# Shaping a nanobody to a cyclophilin-like protein

A tryptophan on a β-strand, flanked by serine- and glycine-rich loops, is the landmark of this site on a cyclophilin-like protein from Bacillales. The sequence studied may be one domain of that protein, and the binder is a 122-residue nanobody. All structures and outcomes described here are model predictions rather than experimental results.

Target sequence: MIPIHIIVGGSTFTATLNNNETTQALIAQFPMTIQMKELNGLEKYNDLPEELPAASTERPETIHAGEIMSWSGNTLVLFYQTFSNSYGGYVLLGSVDDPSNLAATLGSGHVQVTWSLAE

Starting nanobody: QVQLQESGGGLVQAGGSLRLSCAVSGSISSIGIMDWYRQAPGKQRELVASLLGKDNTVYADSVKGRFTITRDNAKNTVYLQMNSLKPEDTAVYYCHAIDKDYYLYRGEYEYWGQGTQVTVSS

The predicted pose of the binder on its target:
């Protein structure tokens, strides 16, 4: 498990990533400050410059607030709502440890997010 | 709109090979994911192979080392090369795509082909 920080405005969220080829490729780009675009009131995303390798994909029945995934090779997704999902092609990367204030902190629009190793 | 047309199915002896084709009409540059699924009689549809982005491929454990998914962008076609076929590979094979641009707009964004039958005789 790889501890990371997700920093939004003045707030730091702790999160935990799985340790696999996908997450190793992701953290090789850390630290990074990126604009996370709003999608559907459920998630923020960014299309990374490099694709992340994957061994498997999932079609989860429920996506939970705080879950971190990739999609379509290079799309990093941070979910901030819990909802019934019908989409496949996700790769689970990890989750925010306590997502209780995540939605409020991320807000309704596009938002700048810093991703870094926790050390 | 994206439309998917499968071809290349048929009857083959165990140990043989088939190559399935999925011709894509419409804007292929907006496709986020291209997949092959299969459904055997009395079973649920299952993922066989995915092409994620440009180079990432994912396979079901039951087909790893035997099946290969590829894309030919010049022909707007996705292929599934199936080698060392077994009777348990018998199914209807479906091409499936998720439109990346439609994903962003909450419209219809998954597209399915009509399916092509593959029958592997023992």
């Amino acid at each position: 498990m790889i501890p990371i920080h997700i920093i939004v405005g003045g707030s730091t969220f702790t999160a935990t990533l799985n340790n696999n080829e996908t997450t190793q490729a992701l953290i090789a780009q850390f630290p990074m400050t990126i604009q996370m675009k709003e999608l559907n009131g459920l998630e923020k995303y960014n299309d990374l410059p490099e694709e992340l390798p994957a061994a498997s994909t999932e079609r989860p029945e429920t996506i939970h607030a705080g879950e971190i995934m990739s999609w379509s090779g290079n799309t990093l997704v941070l979910f901030y709502q819990t909802f019934s999902n019908s989409y496949g092609g996700y790769v689970l990367l990890g989750s925010v440890d306590d997502p209780s204030n995540l939605a409020a902190t991320l807000g309704s629009g596009h938002v700048q997010v810093t991703w870094s190793l926790a050390e | 709109q994206v439309q998917l047309q499968e071809s290349g199915g048929g009857l083959v002896q165990a140990g043989g090979s088939l190559r399935l084709s999925c011709a894509v009409s419409g804007s292929i540059s907006s496709i986020g994911i291209m997949d092959w699924y299969r459904q055997a009689p009395g079973k649920q549809r299952e993922l066989v192979a995915s092409l994620l982005g440009k180079d990432n491929t994912v396979y079901a454990d039951s087909v790893k080392g035997r099946f290969t998914i590829t894309r030919d962008n010049a022909k707007n076609t996705v292929y599934l090369q199936m080698n060392s076929l077994k009777p348990e590979d018998t199914a209807v094979y479906y091409c499936h795509a998720i439109d990346k641009d439609y994903y962003l707009y909450r419209g219809e964004y998954e597209y399915w082909g009509q399916g092509t039958q593959v029958t592997v005789s023992s």

Residues are numbered sequentially along each chain, not by an antibody scheme. Initially, the nanobody's CDR1 meets the target's Trp71 and Ser72, CDR2 follows the target's loop from Glu51 to Thr57, and CDR3 reaches from Trp71 toward the target's Leu39 and Tyr87. Every substitution is made in the nanobody, on the running best, which begins as the starting design.

## Trial 1. Positions 33 and 100

The substitutions are isoleucine 33 to leucine in CDR1 and lysine 100 to leucine in CDR3. Both original residues lie against the target's Trp71. Ile33 also touches target Gly89, and Lys100 forms a salt bridge with target Asp47.

The variant is predicted to be a worse binder than the running best and has no reliable placement. Altered packing around the tryptophan or the lost charge could be responsible.

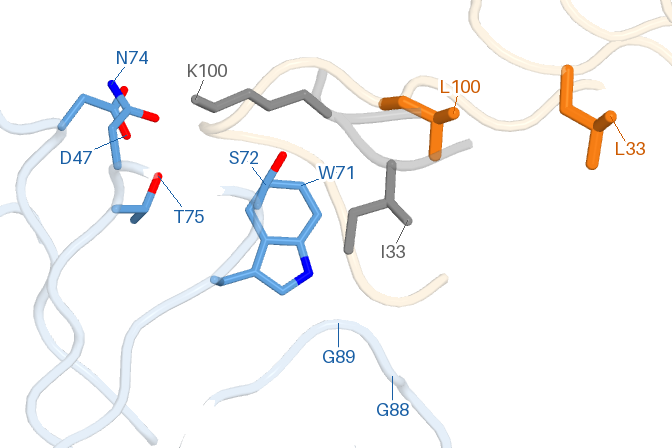
Isoleucine 33 and lysine 100 to leucine near target Asp47 and Trp71, with old side chains gray, new ones orange and target residues blue. Throughout, dashed lines are the polar contacts of just the one model drawn; only those that persist from model to model count as bonds in the text.

## Trial 2. Position 50

Serine 50 to asparagine changes a CDR2 residue that only grazes the target's Thr57.

This binder is predicted to bind more weakly than the running best, and its position becomes uncertain. So marginal a contact does not explain the loss.

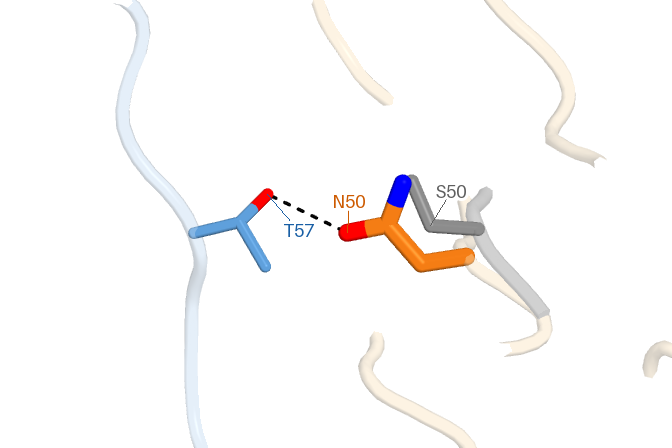
Serine 50 to asparagine beside target Thr57.

## Trial 3. Position 56

Asparagine 56 to threonine alters a CDR2 residue that rests on the target's Pro53 and hydrogen-bonds to target Glu51 and the backbone of target Leu52.

With threonine in place, predicted binding is far stronger, and the substitution is kept. Thr56 preserves those contacts and adds a backbone hydrogen bond to Glu51. Its β-branched side chain probably favors an extended backbone suited to this loop. Elsewhere, binder Tyr102 gains target Tyr87, while binder Lys100 loses its salt bridge and binder Arg106 leaves target Asn40.

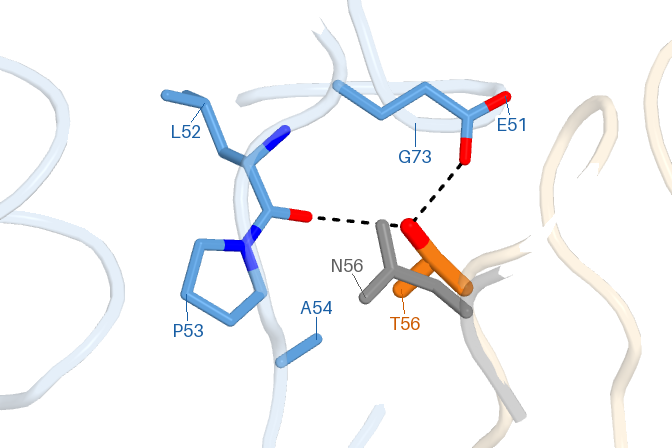
Asparagine 56 to threonine beside target Glu51, Leu52 and Pro53.

## Trial 4. Positions 33, 52 and 98

This trial combines isoleucine 33 to valine, leucine 52 to phenylalanine and isoleucine 98 to valine. Ile33 contacts the target's Trp71, Ser72 and Gly89; Leu52, in CDR2, contacts Thr57 and Ser72; and Ile98, in CDR3, contacts Trp71.

The variant is predicted to be a far worse binder than the running best, with no dependable arrangement on the target. Trimming both isoleucines while enlarging the leucine may spoil the fit, but the effects cannot be separated.

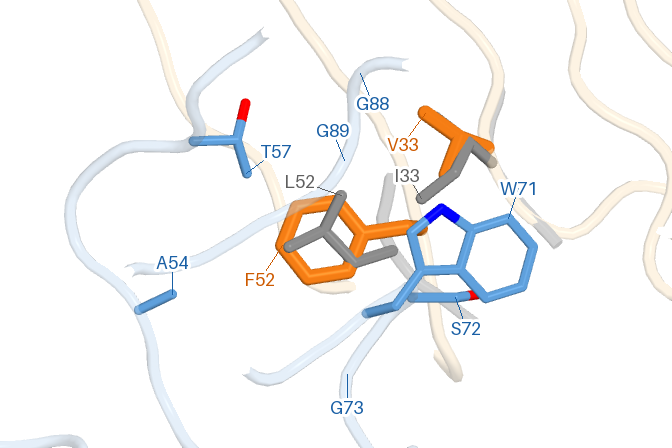
Leucine 52 to phenylalanine and isoleucine 33 to valine near target Thr57, Trp71 and Ser72.

## Trial 5. Positions 98 and 101

Isoleucine 98 to phenylalanine accompanies aspartate 101 to arginine in CDR3. Ile98 lies against the target's Trp71, whereas Asp101 has no stable partner.

This binder is predicted to bind more strongly than the running best, and both substitutions carry forward. Phe98 spans the target's Arg59, Trp71, Tyr87 and Gly88, although binder Tyr102 slips from Tyr87. Arg101 makes no lasting contact here. The broad ring plausibly covers this aromatic patch better, though the charge reversal may also contribute.

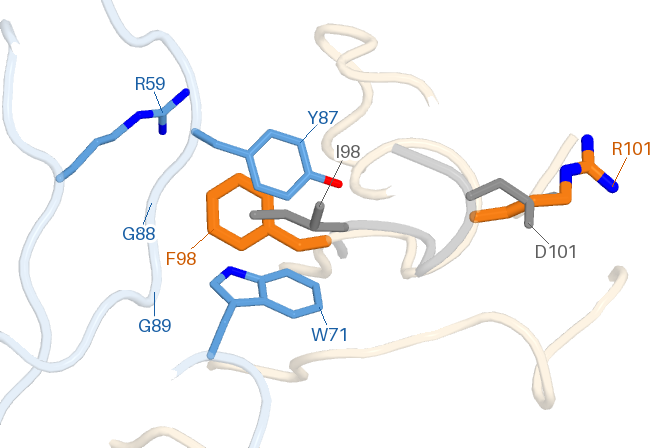
Isoleucine 98 to phenylalanine and aspartate 101 to arginine, shown with target Arg59, Trp71, Tyr87 and Gly88.

## Trial 6. Position 52

Leucine 52 to proline replaces a side chain that sits against the target's Thr57 and Ser72.

With proline in place, predicted binding is far weaker, and no convincing complex emerges. Proline has less reach and no backbone NH, so it may both remove packing and distort CDR2.

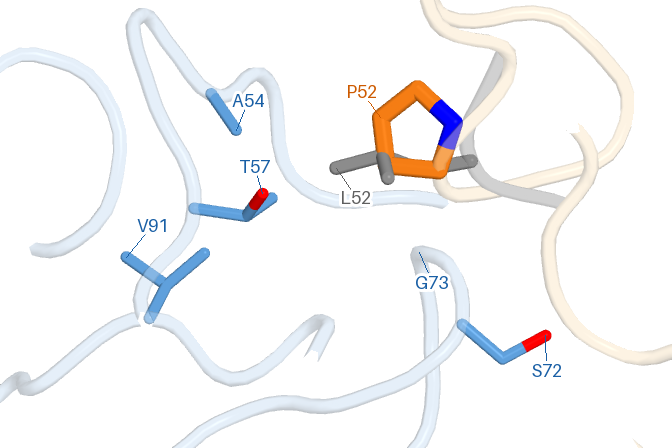
Leucine 52 to proline near target Thr57 and Ser72.

## Trial 7. Positions 33, 106 and 108

The substitutions are isoleucine 33 to glutamate and, in CDR3, arginine 106 to threonine and glutamate 108 to glutamine. Ile33 touches the target's Trp71, Ser72 and Gly89. Arg106 now contacts target Asn40 and Phe83, pairs with Glu43 and hydrogen-bonds to Tyr90. Glu108 packs against and hydrogen-bonds to target Ser86.

The variant is predicted to be a far worse binder than the running best and cannot be placed reliably. Burying a carboxylate beside Trp71 and removing Glu43's partner are both plausible costs.

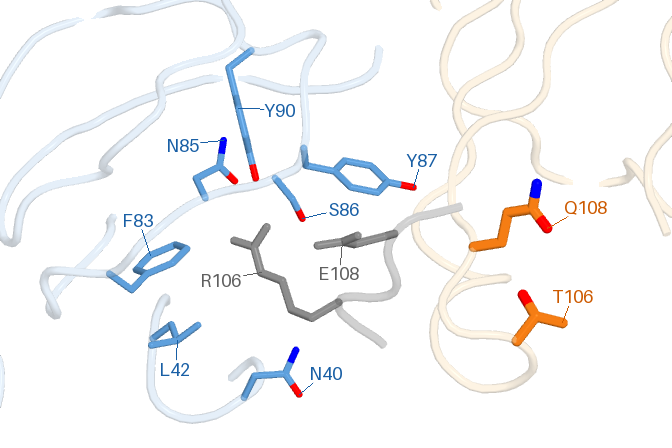
Arginine 106 to threonine and glutamate 108 to glutamine near target Asn40, Ser86 and Tyr90, with the variant laid onto the earlier design's pose.

## Trial 8. Positions 56 and 98

Threonine 56 to asparagine and phenylalanine 98 to isoleucine restore two starting residues. Thr56 engages the target from Glu51 to Ala54, and Phe98 covers target Arg59, Trp71, Tyr87 and Gly88.

This binder is predicted to bind far more weakly than the running best. Asn56 lacks the hydrogen bonds to Glu51 and the contact with Ala54, Ile98 reaches only Trp71, and binder Leu52 loses target Ser72. Arg101 remains, so it apparently cannot compensate.

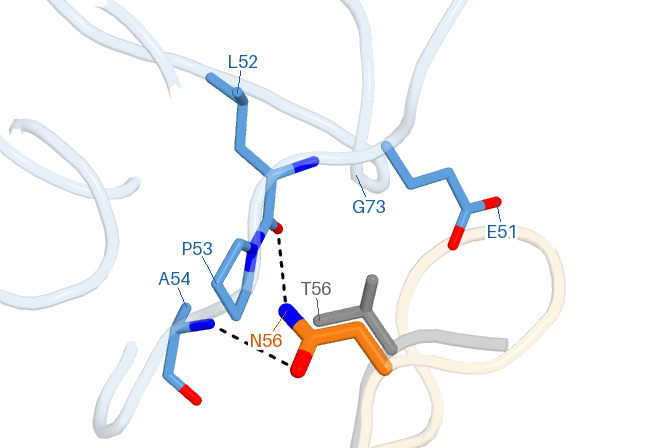
Threonine 56 to asparagine beside target Glu51, Leu52, Pro53 and Ala54.

## Trial 9. Positions 32, 52 and 104

This trial joins glycine 32 to serine, leucine 52 to phenylalanine and leucine 104 to phenylalanine. Gly32, in CDR1, hydrogen-bonds through its backbone to the target's Ser72. Leu52 touches target Thr57 and Ser72, and Leu104, in CDR3, brushes Leu39, Asn40 and Tyr45.

With these in place, predicted binding is far weaker. Ser32 meets Trp71 but loses the hydrogen bond, Phe52 adds target Gly73, and Phe104 merely skims Asn40. Binder Arg101 gains target Tyr87, but binder Ile33 leaves target Gly89 and binder Asp55 loses its backbone bond to target Glu51. The added bulk may displace closely fitted loops.

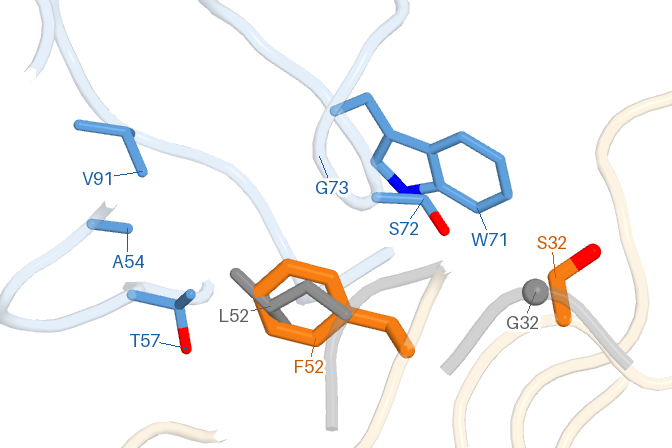
Leucine 52 to phenylalanine and glycine 32 to serine near target Thr57, Trp71, Ser72 and Gly73.

## Trial 10. Positions 33, 52 and 56

Isoleucine 33 to threonine is combined with leucine 52 to tyrosine and threonine 56 to leucine. Ile33 and Leu52 share the target's Ser72, also touching Trp71 and Thr57 respectively, while Thr56 hydrogen-bonds to target Glu51 and Leu52.

The variant is predicted to be a far worse binder than the running best, without a settled position. Leucine cannot supply threonine's hydroxyl, and the other substitutions put polar groups into packed positions; any of these could matter.

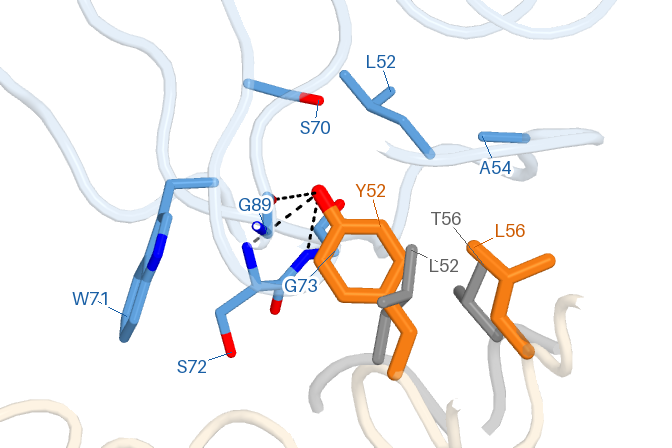
Leucine 52 to tyrosine and threonine 56 to leucine near target Leu52, Ala54 and Ser72.

## Trial 11. Position 105

Tyrosine 105 to tryptophan enlarges a CDR3 residue that scarcely meets the target's Asn40.

This binder is predicted to bind about as strongly as the running best, which is retained. Trp105 finds no steady partner, suggesting that it lies outside the interface.

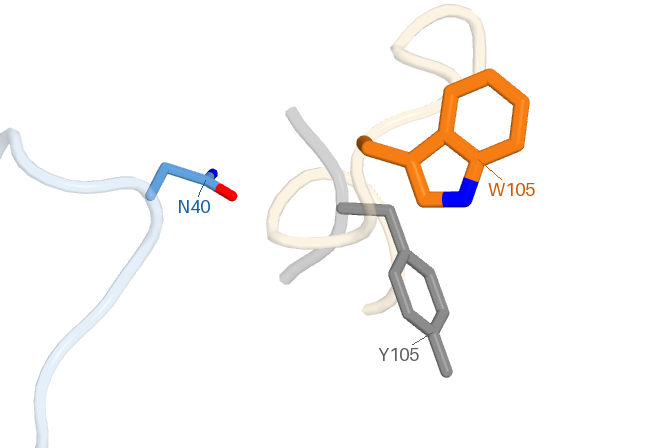
Tyrosine 105 to tryptophan near target Asn40.

## Trial 12. Positions 33, 55 and 102

The substitutions are isoleucine 33 to valine, aspartate 55 to lysine and tyrosine 102 to lysine. Ile33 contacts the target's Trp71, Ser72 and Gly89. Asp55, in CDR2, makes a backbone hydrogen bond to target Glu51 despite their like charges. Tyr102, in CDR3, grazes target Tyr87.

With these in place, predicted binding is stronger, and all three are kept. Lys55 retains the backbone bond, packs against Glu51 and forms a salt bridge with target Glu50. Val33 touches only Trp71, and Lys102 brushes target Leu39 and Asn40. Binder Gly53 gains a backbone bond to target Ser72, while binder Arg101 and Tyr109 meet target Tyr87 and Ser86 respectively. Turning repulsion into attraction is the likeliest benefit, although it is not isolated.

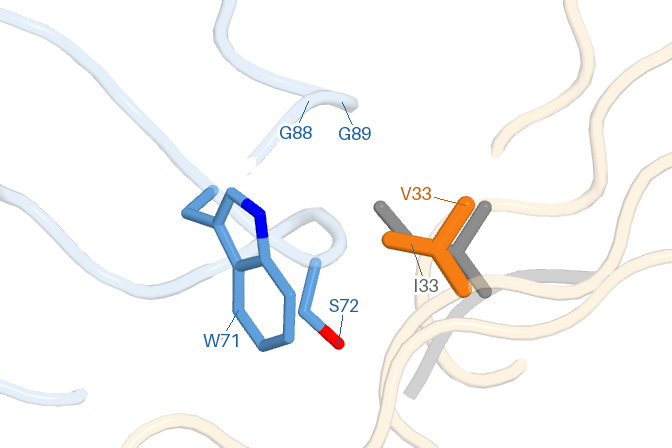
Isoleucine 33 to valine near target Trp71, Ser72 and Gly89.

## Trial 13. Position 54

Lysine 54 to glutamate reverses the charge of a CDR2 residue whose backbone hydrogen-bonds to the target's Glu51.

The variant is predicted to be about as good a binder as the running best and is not adopted. Glu54 keeps the bond, so the backbone seems to matter more than the charge here.

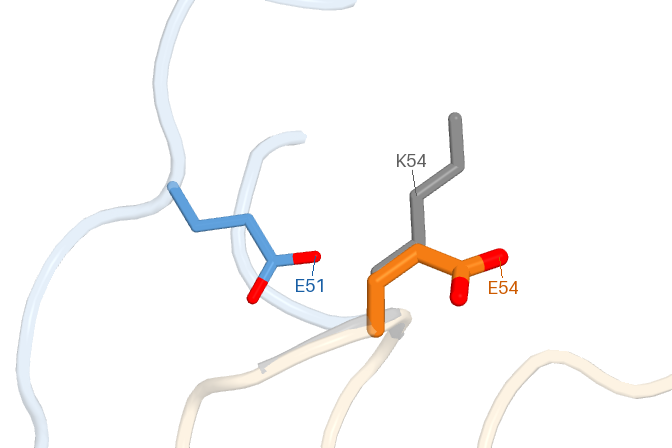
Lysine 54 to glutamate beside target Glu51.

## Trial 14. Positions 53, 101 and 110

This trial combines glycine 53 to phenylalanine, arginine 101 to tyrosine and glutamate 110 to threonine. Gly53, in CDR2, bonds through its backbone to the target's Ser72. Arg101 now lies among target Leu39, Trp71, Tyr87 and Tyr90 and pairs with Glu43. Glu110, in CDR3, pairs with target Arg59.

This binder is predicted to bind far more weakly than the running best. Tyr101 keeps only Leu39 and Trp71, and Thr110 has no stable contact. Phe53 still bonds to Ser72 and adds target Glu51 and Asn74, but binder Thr56 loses target Leu52 and Pro53. The lost salt bridges and a shifted CDR2 probably outweigh the added packing.

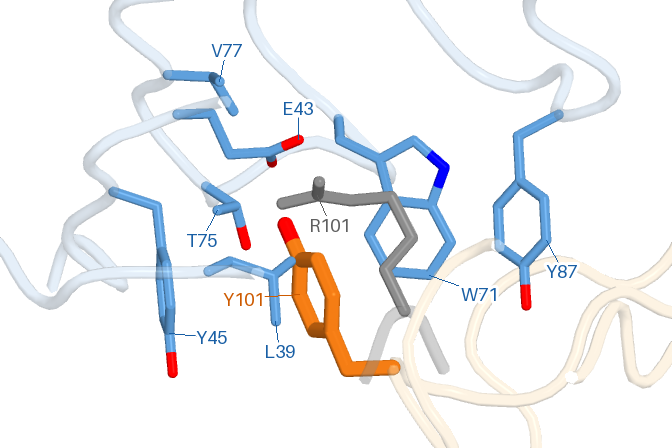
Arginine 101 to tyrosine among target Leu39, Glu43, Trp71 and Tyr87.

## Trial 15. Position 53

Glycine 53 to isoleucine adds a branched side chain where the backbone hydrogen-bonds to the target's Ser72.

With isoleucine in place, predicted binding is far weaker, and the complex is poorly defined. Taken with the Phe53 variant, this suggests that CDR2 needs glycine's small size or conformational freedom.

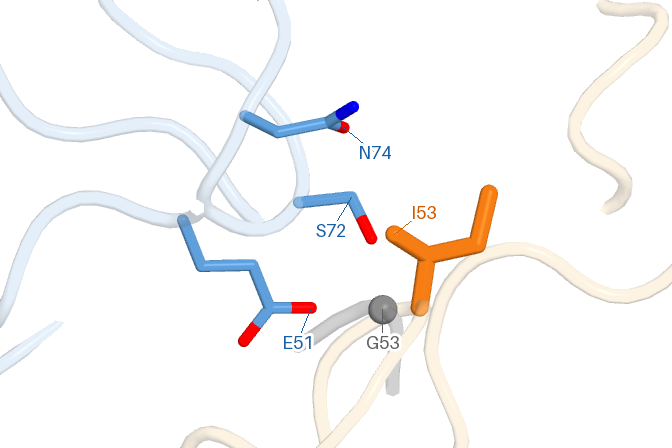
Glycine 53 to isoleucine near target Glu51, Ser72 and Asn74.

## Trial 16. Position 105

Tyrosine 105 to arginine changes a residue that now has no stable contact with the target.

The variant is predicted to be about as good a binder as the running best and is not adopted. Arg105 also remains unengaged, consistent with a tolerant, peripheral position.

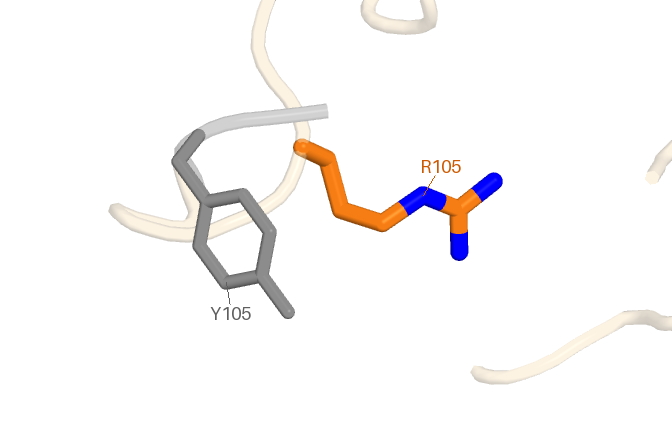
Tyrosine 105 to arginine, with the old binder laid onto the new pose and no target residue close enough to draw.

## What the predictions favor

The best design overall comes from trial 12 and carries Val33, Lys55, Thr56, Phe98, Arg101 and Lys102. It is predicted to bind far more strongly than the starting nanobody, with a confidently modelled interface.

Final nanobody: QVQLQESGGGLVQAGGSLRLSCAVSGSISSIGVMDWYRQAPGKQRELVASLLGKKTTVYADSVKGRFTITRDNAKNTVYLQMNSLKPEDTAVYYCHAFDKRKYLYRGEYEYWGQGTQVTVSS

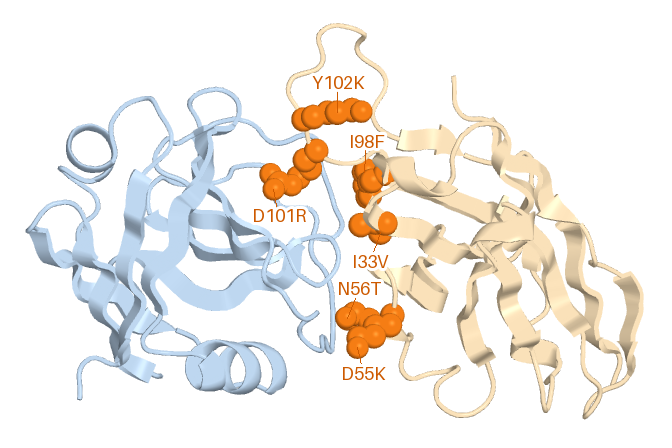
The final complex, with the target pale blue, the binder pale orange and side chains that differ from the start as orange spheres.

Along the target's acidic loop, the predictions favor CDR2 backbone bonds to Glu51, threonine at binder position 56 and a positive side chain at 55 to meet target Glu50. Binder Val58 covers target Ala54 to Ser56. Around target Trp71 and Ser72, they favor glycines at binder positions 32 and 53, a compact branched hydrophobe at 33 and leucine at 52.

In CDR3, they favor an aromatic ring at 98 against target Arg59, Tyr87 and Gly88, with arginine at 101 reaching past target Trp71 to Glu43. Binder Glu110 pairs with target Arg59, while binder Asp99 and Tyr109 engage target Tyr87. Several of these preferences rest on combined substitutions or contacts alone.

Binder positions 54 and 105 tolerate the substitutions tried without predicted gain. The clearest things to avoid are asparagine at 50, proline at 52 and bulk at 53. Combinations that put an aromatic ring at 52, place a polar residue at 33 or remove the salt bridges to target Glu43 and Arg59 are also disfavored.